User: The target is a DUF4402 domain-containing protein from Polaribacter: MIVGFTFPIIAQSGSTVNATTANASLLVAMSLSEIAPLNFGSSLLSNTSGGTVILPSNSTTRGYTGGVVNSAATPAPAVAAYSVSGTGLETYVLVLPAITTVSHTSVYSGVNTMNITAMTARFNGAVADSKTSTLTSEGKDSFTLGGTLNVQENQIGGQYSGTFQVSVDYN

The starting binder is a nanobody, numbered sequentially along its chain: DVQLVESGGGLVQPGGSLRLSCAASESILSDYDIAWYRQGPGEQRELVAVIFSIGTLIYADSVKGRFTISRDNAKNMVYLLMSNLRPEDTAVYYCNRGSSGPWGQGTQVTVSS

Co-folded model of the target and the binder:
């Protein structure tokens, strides 16, 4: 037994979109790996006035100002080197500190610190320094860092070390 | 689970050549950056060369023009060809994916007449 109500045939008052686009976007978390630390190498104090040691981002040929000159002694200079991974073809930014302090490893008073400033980066294949880059289609990149070591008046000779933070983020 | 094993070290005369090998335990070596480091007697470990997964190469100044890093993805190997060896190249050589451990046993290279 079919219980039917007799309804008039009503023209359809609704409307339909037959195809609606759905979109999504996912980013893989970035990874940053250190390959080599930053090393300004050995330099000579030619007087007590201080000066700078400039390490380019992609070369170990140091520049100098003031009372600091080149030395061939060990350790040799080396740019810092890093490996990056993330979502392919995405752009990202490199964040570096404005100032990094290194300290004498055995003398704990006097003029026993120096500042690293003006840090620079060179990304793989780039013709100029930058703080932004694009990952390959495989989600890979590399970069090297240089900077300026500021040697103070009457700086104590010897070995110096310190640490700094390097960060990468998608833009 | 990716382990790296160094081999190919030995005793060689100054001016000689050696090829070091870095074998990976997994078949995906092409996805990694692989670097050679060395540590001489009483020295800190230092970078010698790196081959990035994107193909970029970096060499320490002390070895530029004498050493060549290369990758053979079919054999899952990274090589360090050392030519014109000098006594100051005497060290234990390690391969690794970065400057942090863990480190393998390494392979000893001794350059001596």
């Amino acid at each position: 037994m079919i219980v039917g109500f007799t309804f008039p045939i009503i023209a359809q008052s609704g409307s339909t979109v037959n195809a609606t686009t759905a979109n999504a976007s996912l980013l893989v978390a970035m990874s940053l790996s250190e390959i080599a630390p930053l090393n300004f190498g050995s330099s000579l104090l030619s007087n007590t006035s201080g000066g700078t040691v400039i390490l380019p981002s992609n070369s170990t040929t140091r520049g100098y100002t003031g009372g600091v000159v080149n030395s061939a002694a060990t350790p040799a200079p080396a740019v810092a080197a890093y490996s990056v991974s993330g979502t392919g073809l995405e752009t990202y930014v490199l964040v570096l500190p404005a100032i990094t302090t290194v300290s004498h490893t055995s003398v704990y008073s006097g003029v026993n610190t120096m500042n690293i400033t003006a840090m620079t980066a060179r990304f793989n294949g780039a013709v100029a320094d930058s703080k932004t880059s694009t990952l390959t289609s495989e989600g890979k990149d590399s970069f090297t860092l240089g900077g300026t070591l500021n040697v103070q008046e009457n700086q104590i000779g010897g070995q110096y070390s310190g640490t700094f933070q390097v960060s990468v983020d998608y833009n | 689970d990716v382990q790296l094993v160094e081999s190919g070290g030995g005793l060689v005369q100054p001016g000689g050549s050696l090829r070091l090998s870095c074998a990976a335990s997994e078949s995906i070596l092409s996805d990694y950056d692989i670097a050679w480091y060395r540590q001489g007697p009483g020295e800190q470990r230092e970078l010698v060369a790196v081959i990035f997964s994107i193909g970029t190469l970096i060499y320490a100044d002390s070895v530029k023009g004498r050493f060549t890093i290369s990758r053979d993805n079919a054999k899952n190997m990274v090589y360090l060809l050392m030519s014109n060896l000098r006594p100051e190249d005497t060290a234990v050589y390690y391969c690794n994916r970065g400057s942090s451990g863990p480190w393998g046993q390494g392979t000893q290279v001794t350059v001596s007449s």

Where does it sit?

Advisor: All structures and outcomes here are computed predictions, not measurements. The site is mostly strands, including target residues S33 to A36, A81 to S83 and K140 to S142, plus loop residues T60 and N124. The nanobody meets it with all three CDR loops and part of its framework.

User: Would D31E+S99I bind better or worse than the start?

Advisor: Better, by prediction, so this mutant becomes the parent sequence. In CDR3, I99 keeps the backbone hydrogen bond with target E34 and trades serine's additional bond for packing against target E34 and P37. In CDR1, E31 loses a backbone hydrogen bond to target K140. The added packing may explain the gain, though neither change is tested alone.

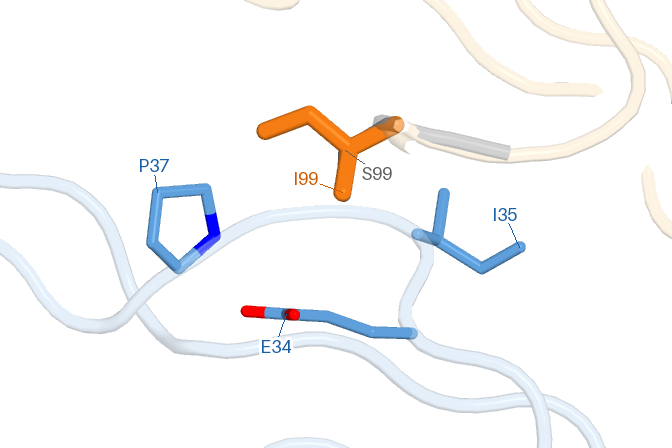
S99I beside target E34, I35 and P37, with the old side chain gray, the new one orange and target residues blue. These views use one predicted model apiece and draw its polar contacts as dashes; the text counts only contacts that most of the models share.

User: Does E31G+F52G help, hurt or make no difference?

Advisor: It is predicted to hurt badly, leaving no reliable placement. Binder E31 only grazes target K140, whereas F52 in CDR2 rests against target I35, S83 and S142, so losing the ring is the likelier cause.

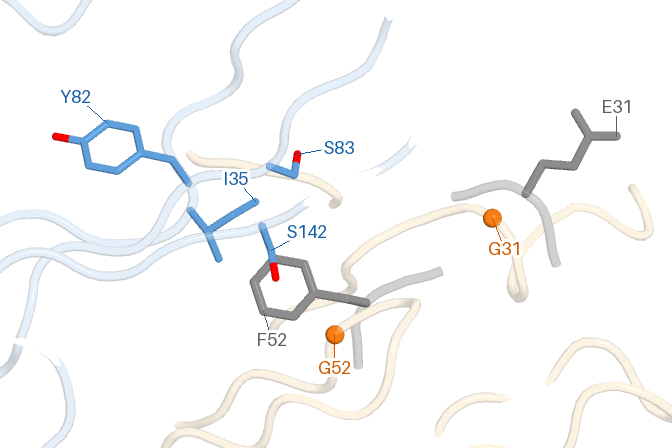
F52G and E31G, with target I35, S83 and S142.

User: Would D33G+V50G hurt the binder's grip?

Advisor: Yes, predicted binding weakens greatly. D33 in CDR1 hydrogen-bonds to target S83, and V50 in CDR2 lies against target I35. With no side chains to offer, neither glycine holds a lasting contact.

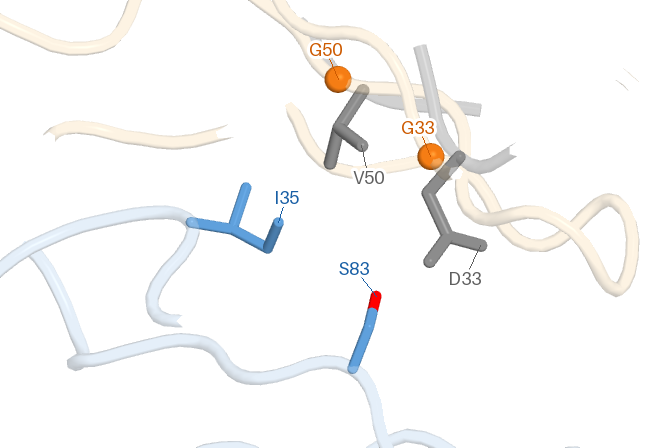
D33G and V50G, with target I35 and S83.

User: Where does D33E+I54S stand relative to the parent sequence?

Advisor: Far behind in the prediction, with no dependable pose. Glutamate may be too long for the bond to target S83, while serine removes the hydrocarbon that I54 in CDR2 sets against target N124, K140 and D141.

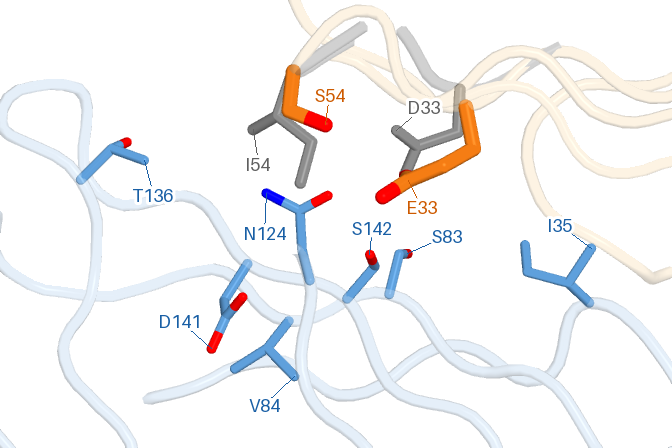
I54S and D33E laid onto the parent's pose, with target S83, N124 and D141.

User: Does S53Q+T56Q bind more tightly?

Advisor: No, it is expected to bind far less tightly, and its placement is uncertain. In the parent's CDR2, S53 brushes target K140 and T56 hydrogen-bonds to target N124. Two long glutamines may not fit where these short residues sit.

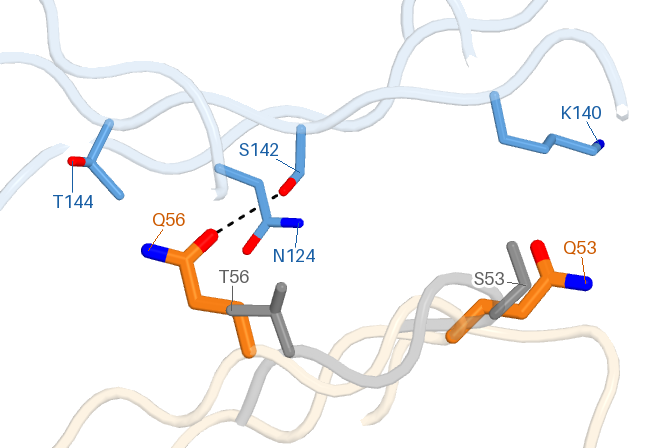
T56Q and S53Q, with target N124, K140 and S142.

User: How would you characterise D33S+I54S?

Advisor: Predicted binding is impaired. Binder S33 still bonds to target S83, S54 swaps packing for a hydrogen bond to target N124, and binder R97 gains a backbone bond to target S33. However, binder F52 loses its packing with target I35 and S83, as does I99 with target P37. This mutant differs from D33E+I54S only at position 33, so in that setting serine is tolerated better than glutamate.

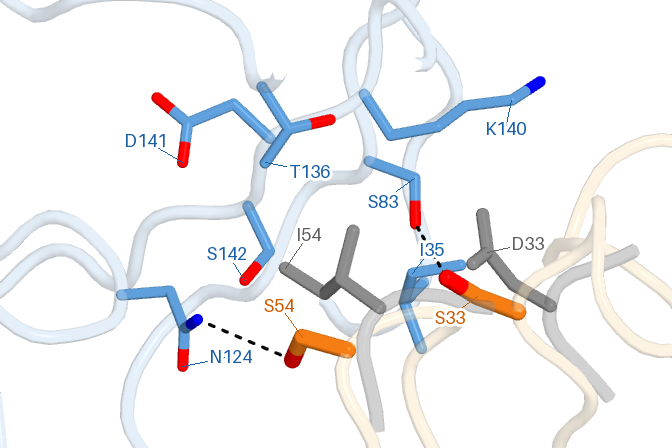
I54S and D33S, with target S83, N124 and K140.

User: Would S53P+I99W bind better or worse?

Advisor: Worse, as modelled. Binder W99 keeps isoleucine's contacts with target E34 and P37, P53 now presses against target K140, and binder D33 gains packing with target I35. These contacts do not explain the decline.

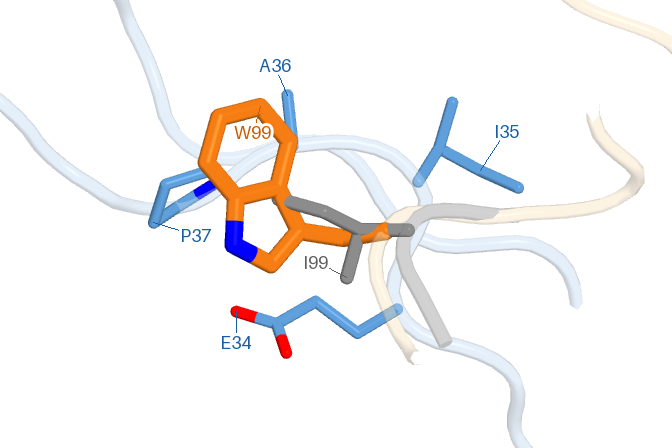
I99W, with target E34 through P37.

User: How do you rate I54L+I99P: helpful, harmful or neutral?

Advisor: Very harmful in the prediction, with no settled pose. Proline lacks an amide hydrogen and restricts the backbone, which could disrupt binder position 99's pairing with target E34. Leucine's different branching may also fit poorly against target N124, K140 and D141.

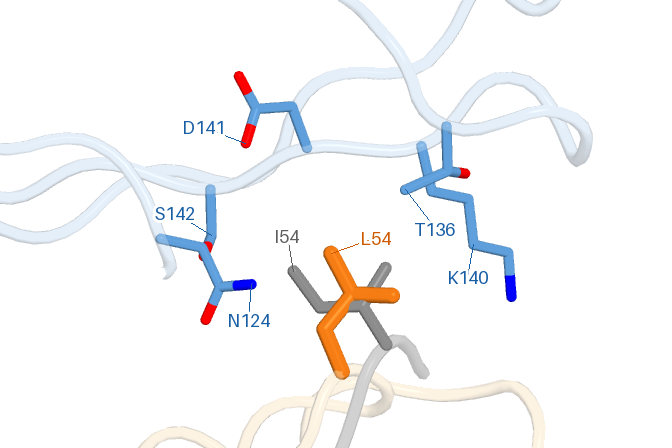
I54L, with target N124, K140 and D141.

User: Would T56N+S100N weaken the grip?

Advisor: No, it is predicted to improve it, and this becomes the parent sequence. Binder N56 keeps the hydrogen bond to target N124, packs against it and adds a bond to target S142, plausibly because an amide can both donate and accept. In CDR3, N100 skims target E34 where serine made no regular contact, and I99 loses its packing with target P37. Either change could contribute.

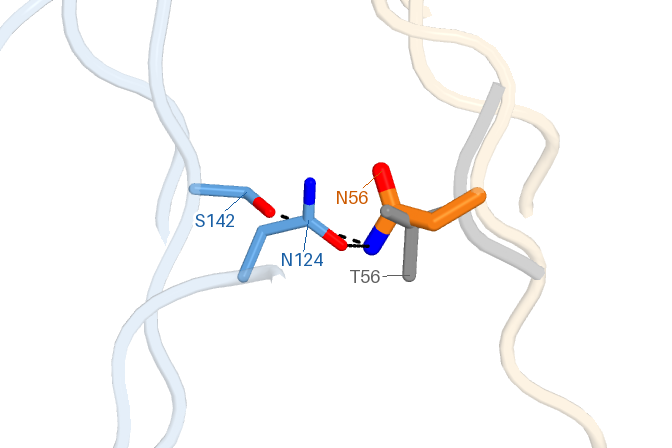
T56N, with target N124 and S142.

User: Where does L29I+I58L stand against that parent?

Advisor: Ahead, by prediction, so both changes join the parent sequence. Position 29 in CDR1 has no stable target contact either way, and position 58 in CDR2 still only brushes target A81 and T144. The contacts leave this gain unexplained.

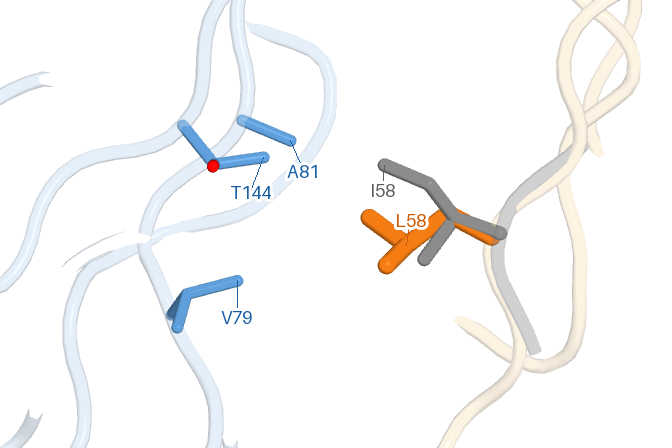
I58L, with target V79, A81 and T144.

User: Does N56H+I99N bind more tightly?

Advisor: No, less tightly, as computed. Binder H56 keeps the contacts with target N124 but loses the bond to S142. Binder N99 retains backbone pairing with target E34 but replaces packing with a hydrogen bond, much like the starting serine. Either loss could matter.

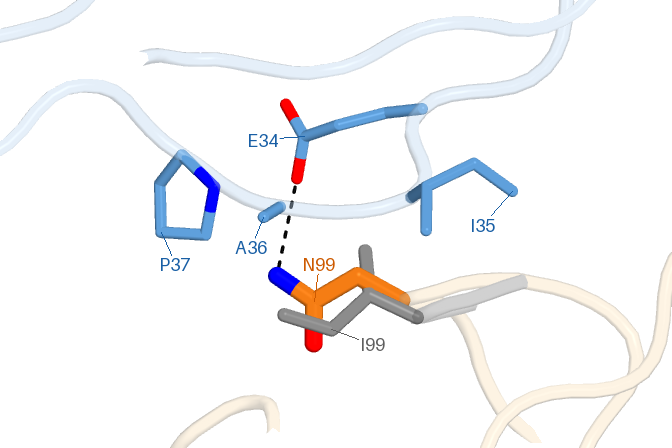
I99N, with target E34 through P37.

User: What is the binding outcome of A35L+I54Y?

Advisor: Predicted binding is severely impaired, with no trustworthy placement. Binder A35 in CDR1 lies just within reach of target I35, and I54 already fits against target N124, K140 and D141. Enlarging them may crowd the interface.

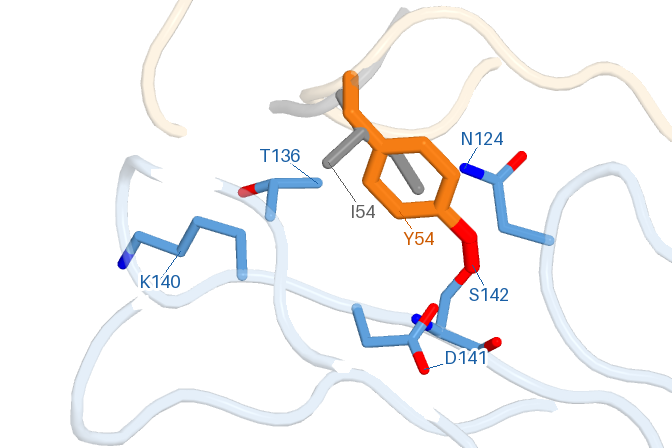
I54Y, with target N124, K140 and D141.

User: Would D33E+L58Y bind better or worse?

Advisor: Far worse, by prediction, and the pose is unresolved. Both mutants carrying E33 fare this way, suggesting that the bond to target S83 needs a short side chain. Tyrosine's bulk near target A81 and T144 may also contribute.

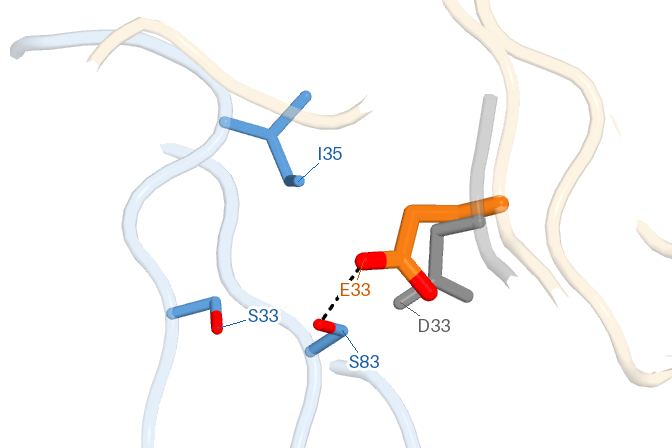
D33E, with target S33, I35 and S83.

User: Does E31D+I99G help, hurt or do neither?

Advisor: It hurts predicted binding greatly. Binder position 31 still just grazes target K140, but G99 loses both the packing and the backbone bond with target E34. Glycine's flexibility may keep CDR3 from holding that pairing.

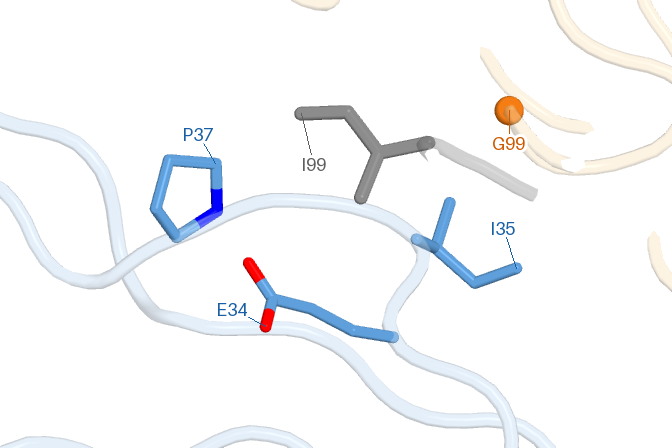
I99G, with target E34, I35 and P37.

User: Would L58T+R97D loosen the binder's hold?

Advisor: Yes, sharply in the prediction, and no clear pose emerges. The parent's L58 lightly touches target A81 and T144, as R97 in CDR3 does target S33 and I35. Such slight contacts explain little, though the charge reversal might disturb the loop.

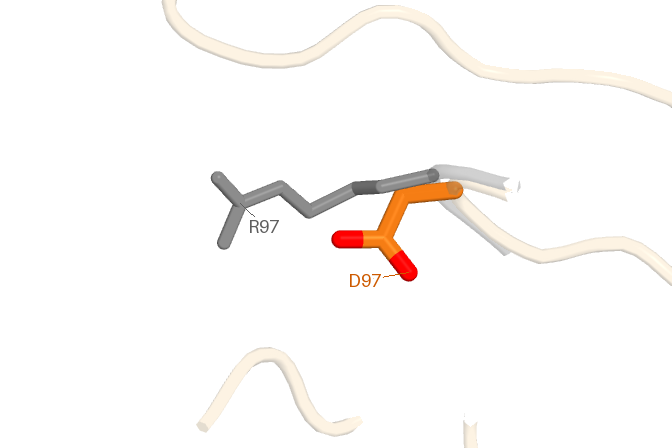
R97D, with no target residue near enough to draw.

User: Where does V50R+F52S stand relative to the parent sequence?

Advisor: Far behind, as modelled, without a reliable pose. Binder V50 and F52 both cover target I35. Introducing a long charged side chain and removing the ring probably dismantles that hydrophobic cluster.

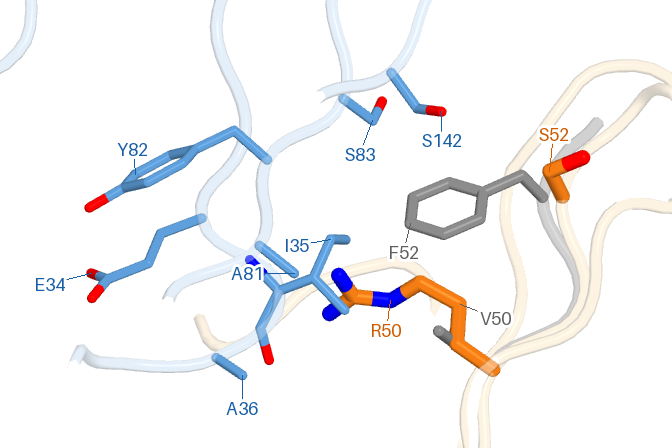
F52S and V50R laid onto the parent's pose, with target I35, S83 and S142.

User: Does V50H+G98L bind more tightly?

Advisor: No, it is predicted to bind far less tightly, with no convincing placement. Histidine puts a larger, polar ring where valine meets target I35. G98 in CDR3 passes close to target E34 and I35, perhaps leaving no room for leucine.

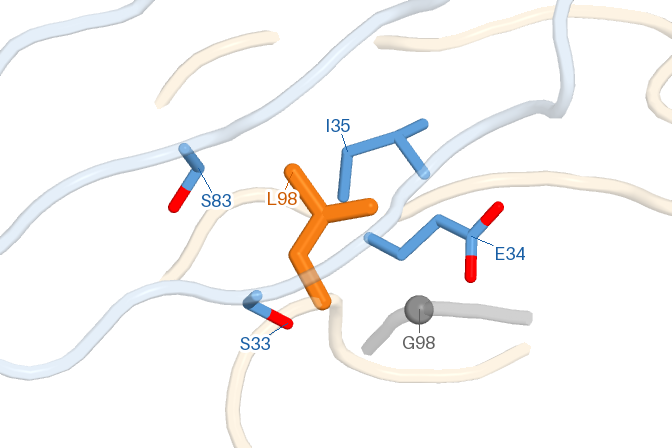
G98L laid onto the parent's pose, with target S33, E34 and I35.

User: Which design comes out best overall?

Advisor: The one carrying L29I+D31E+T56N+I58L+S99I+S100N, which is predicted to bind far better than the start and has a confidently modelled interface: DVQLVESGGGLVQPGGSLRLSCAASESIISEYDIAWYRQGPGEQRELVAVIFSIGNLLYADSVKGRFTISRDNAKNMVYLLMSNLRPEDTAVYYCNRGINGPWGQGTQVTVSS

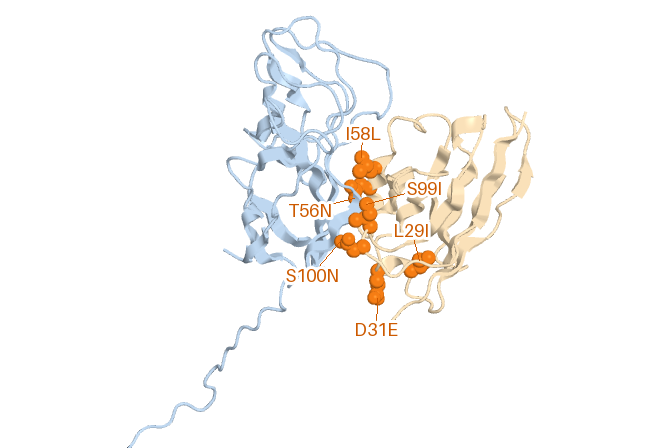
The final complex, with the target pale blue, the binder pale orange and side chains that differ from the start as orange spheres.

User: What does this target want from a binder?

Advisor: The predictions favor hydrophobic cover for target I35, supplied by binder V50, F52 and framework L47. Along the same target strand, binder Y37 bonds to the backbone of I35, and I99 combines backbone pairing with aliphatic packing at E34. Framework D61 bonds to target T60, although it, Y37 and L47 are never varied.

Elsewhere they favor a short polar residue at binder position 33 for target S83, isoleucine at 54 against target N124, K140 and D141, and asparagine at 56 to bridge target N124 and S142.

They disfavor binders with glycine or proline at 99, glutamate at 33, glycine or polar residues at 50 and 52, extra bulk at 35, 54 or 98, or a reversed charge at 97. Because every mutant carries two changes, these preferences for single positions remain largely inferences.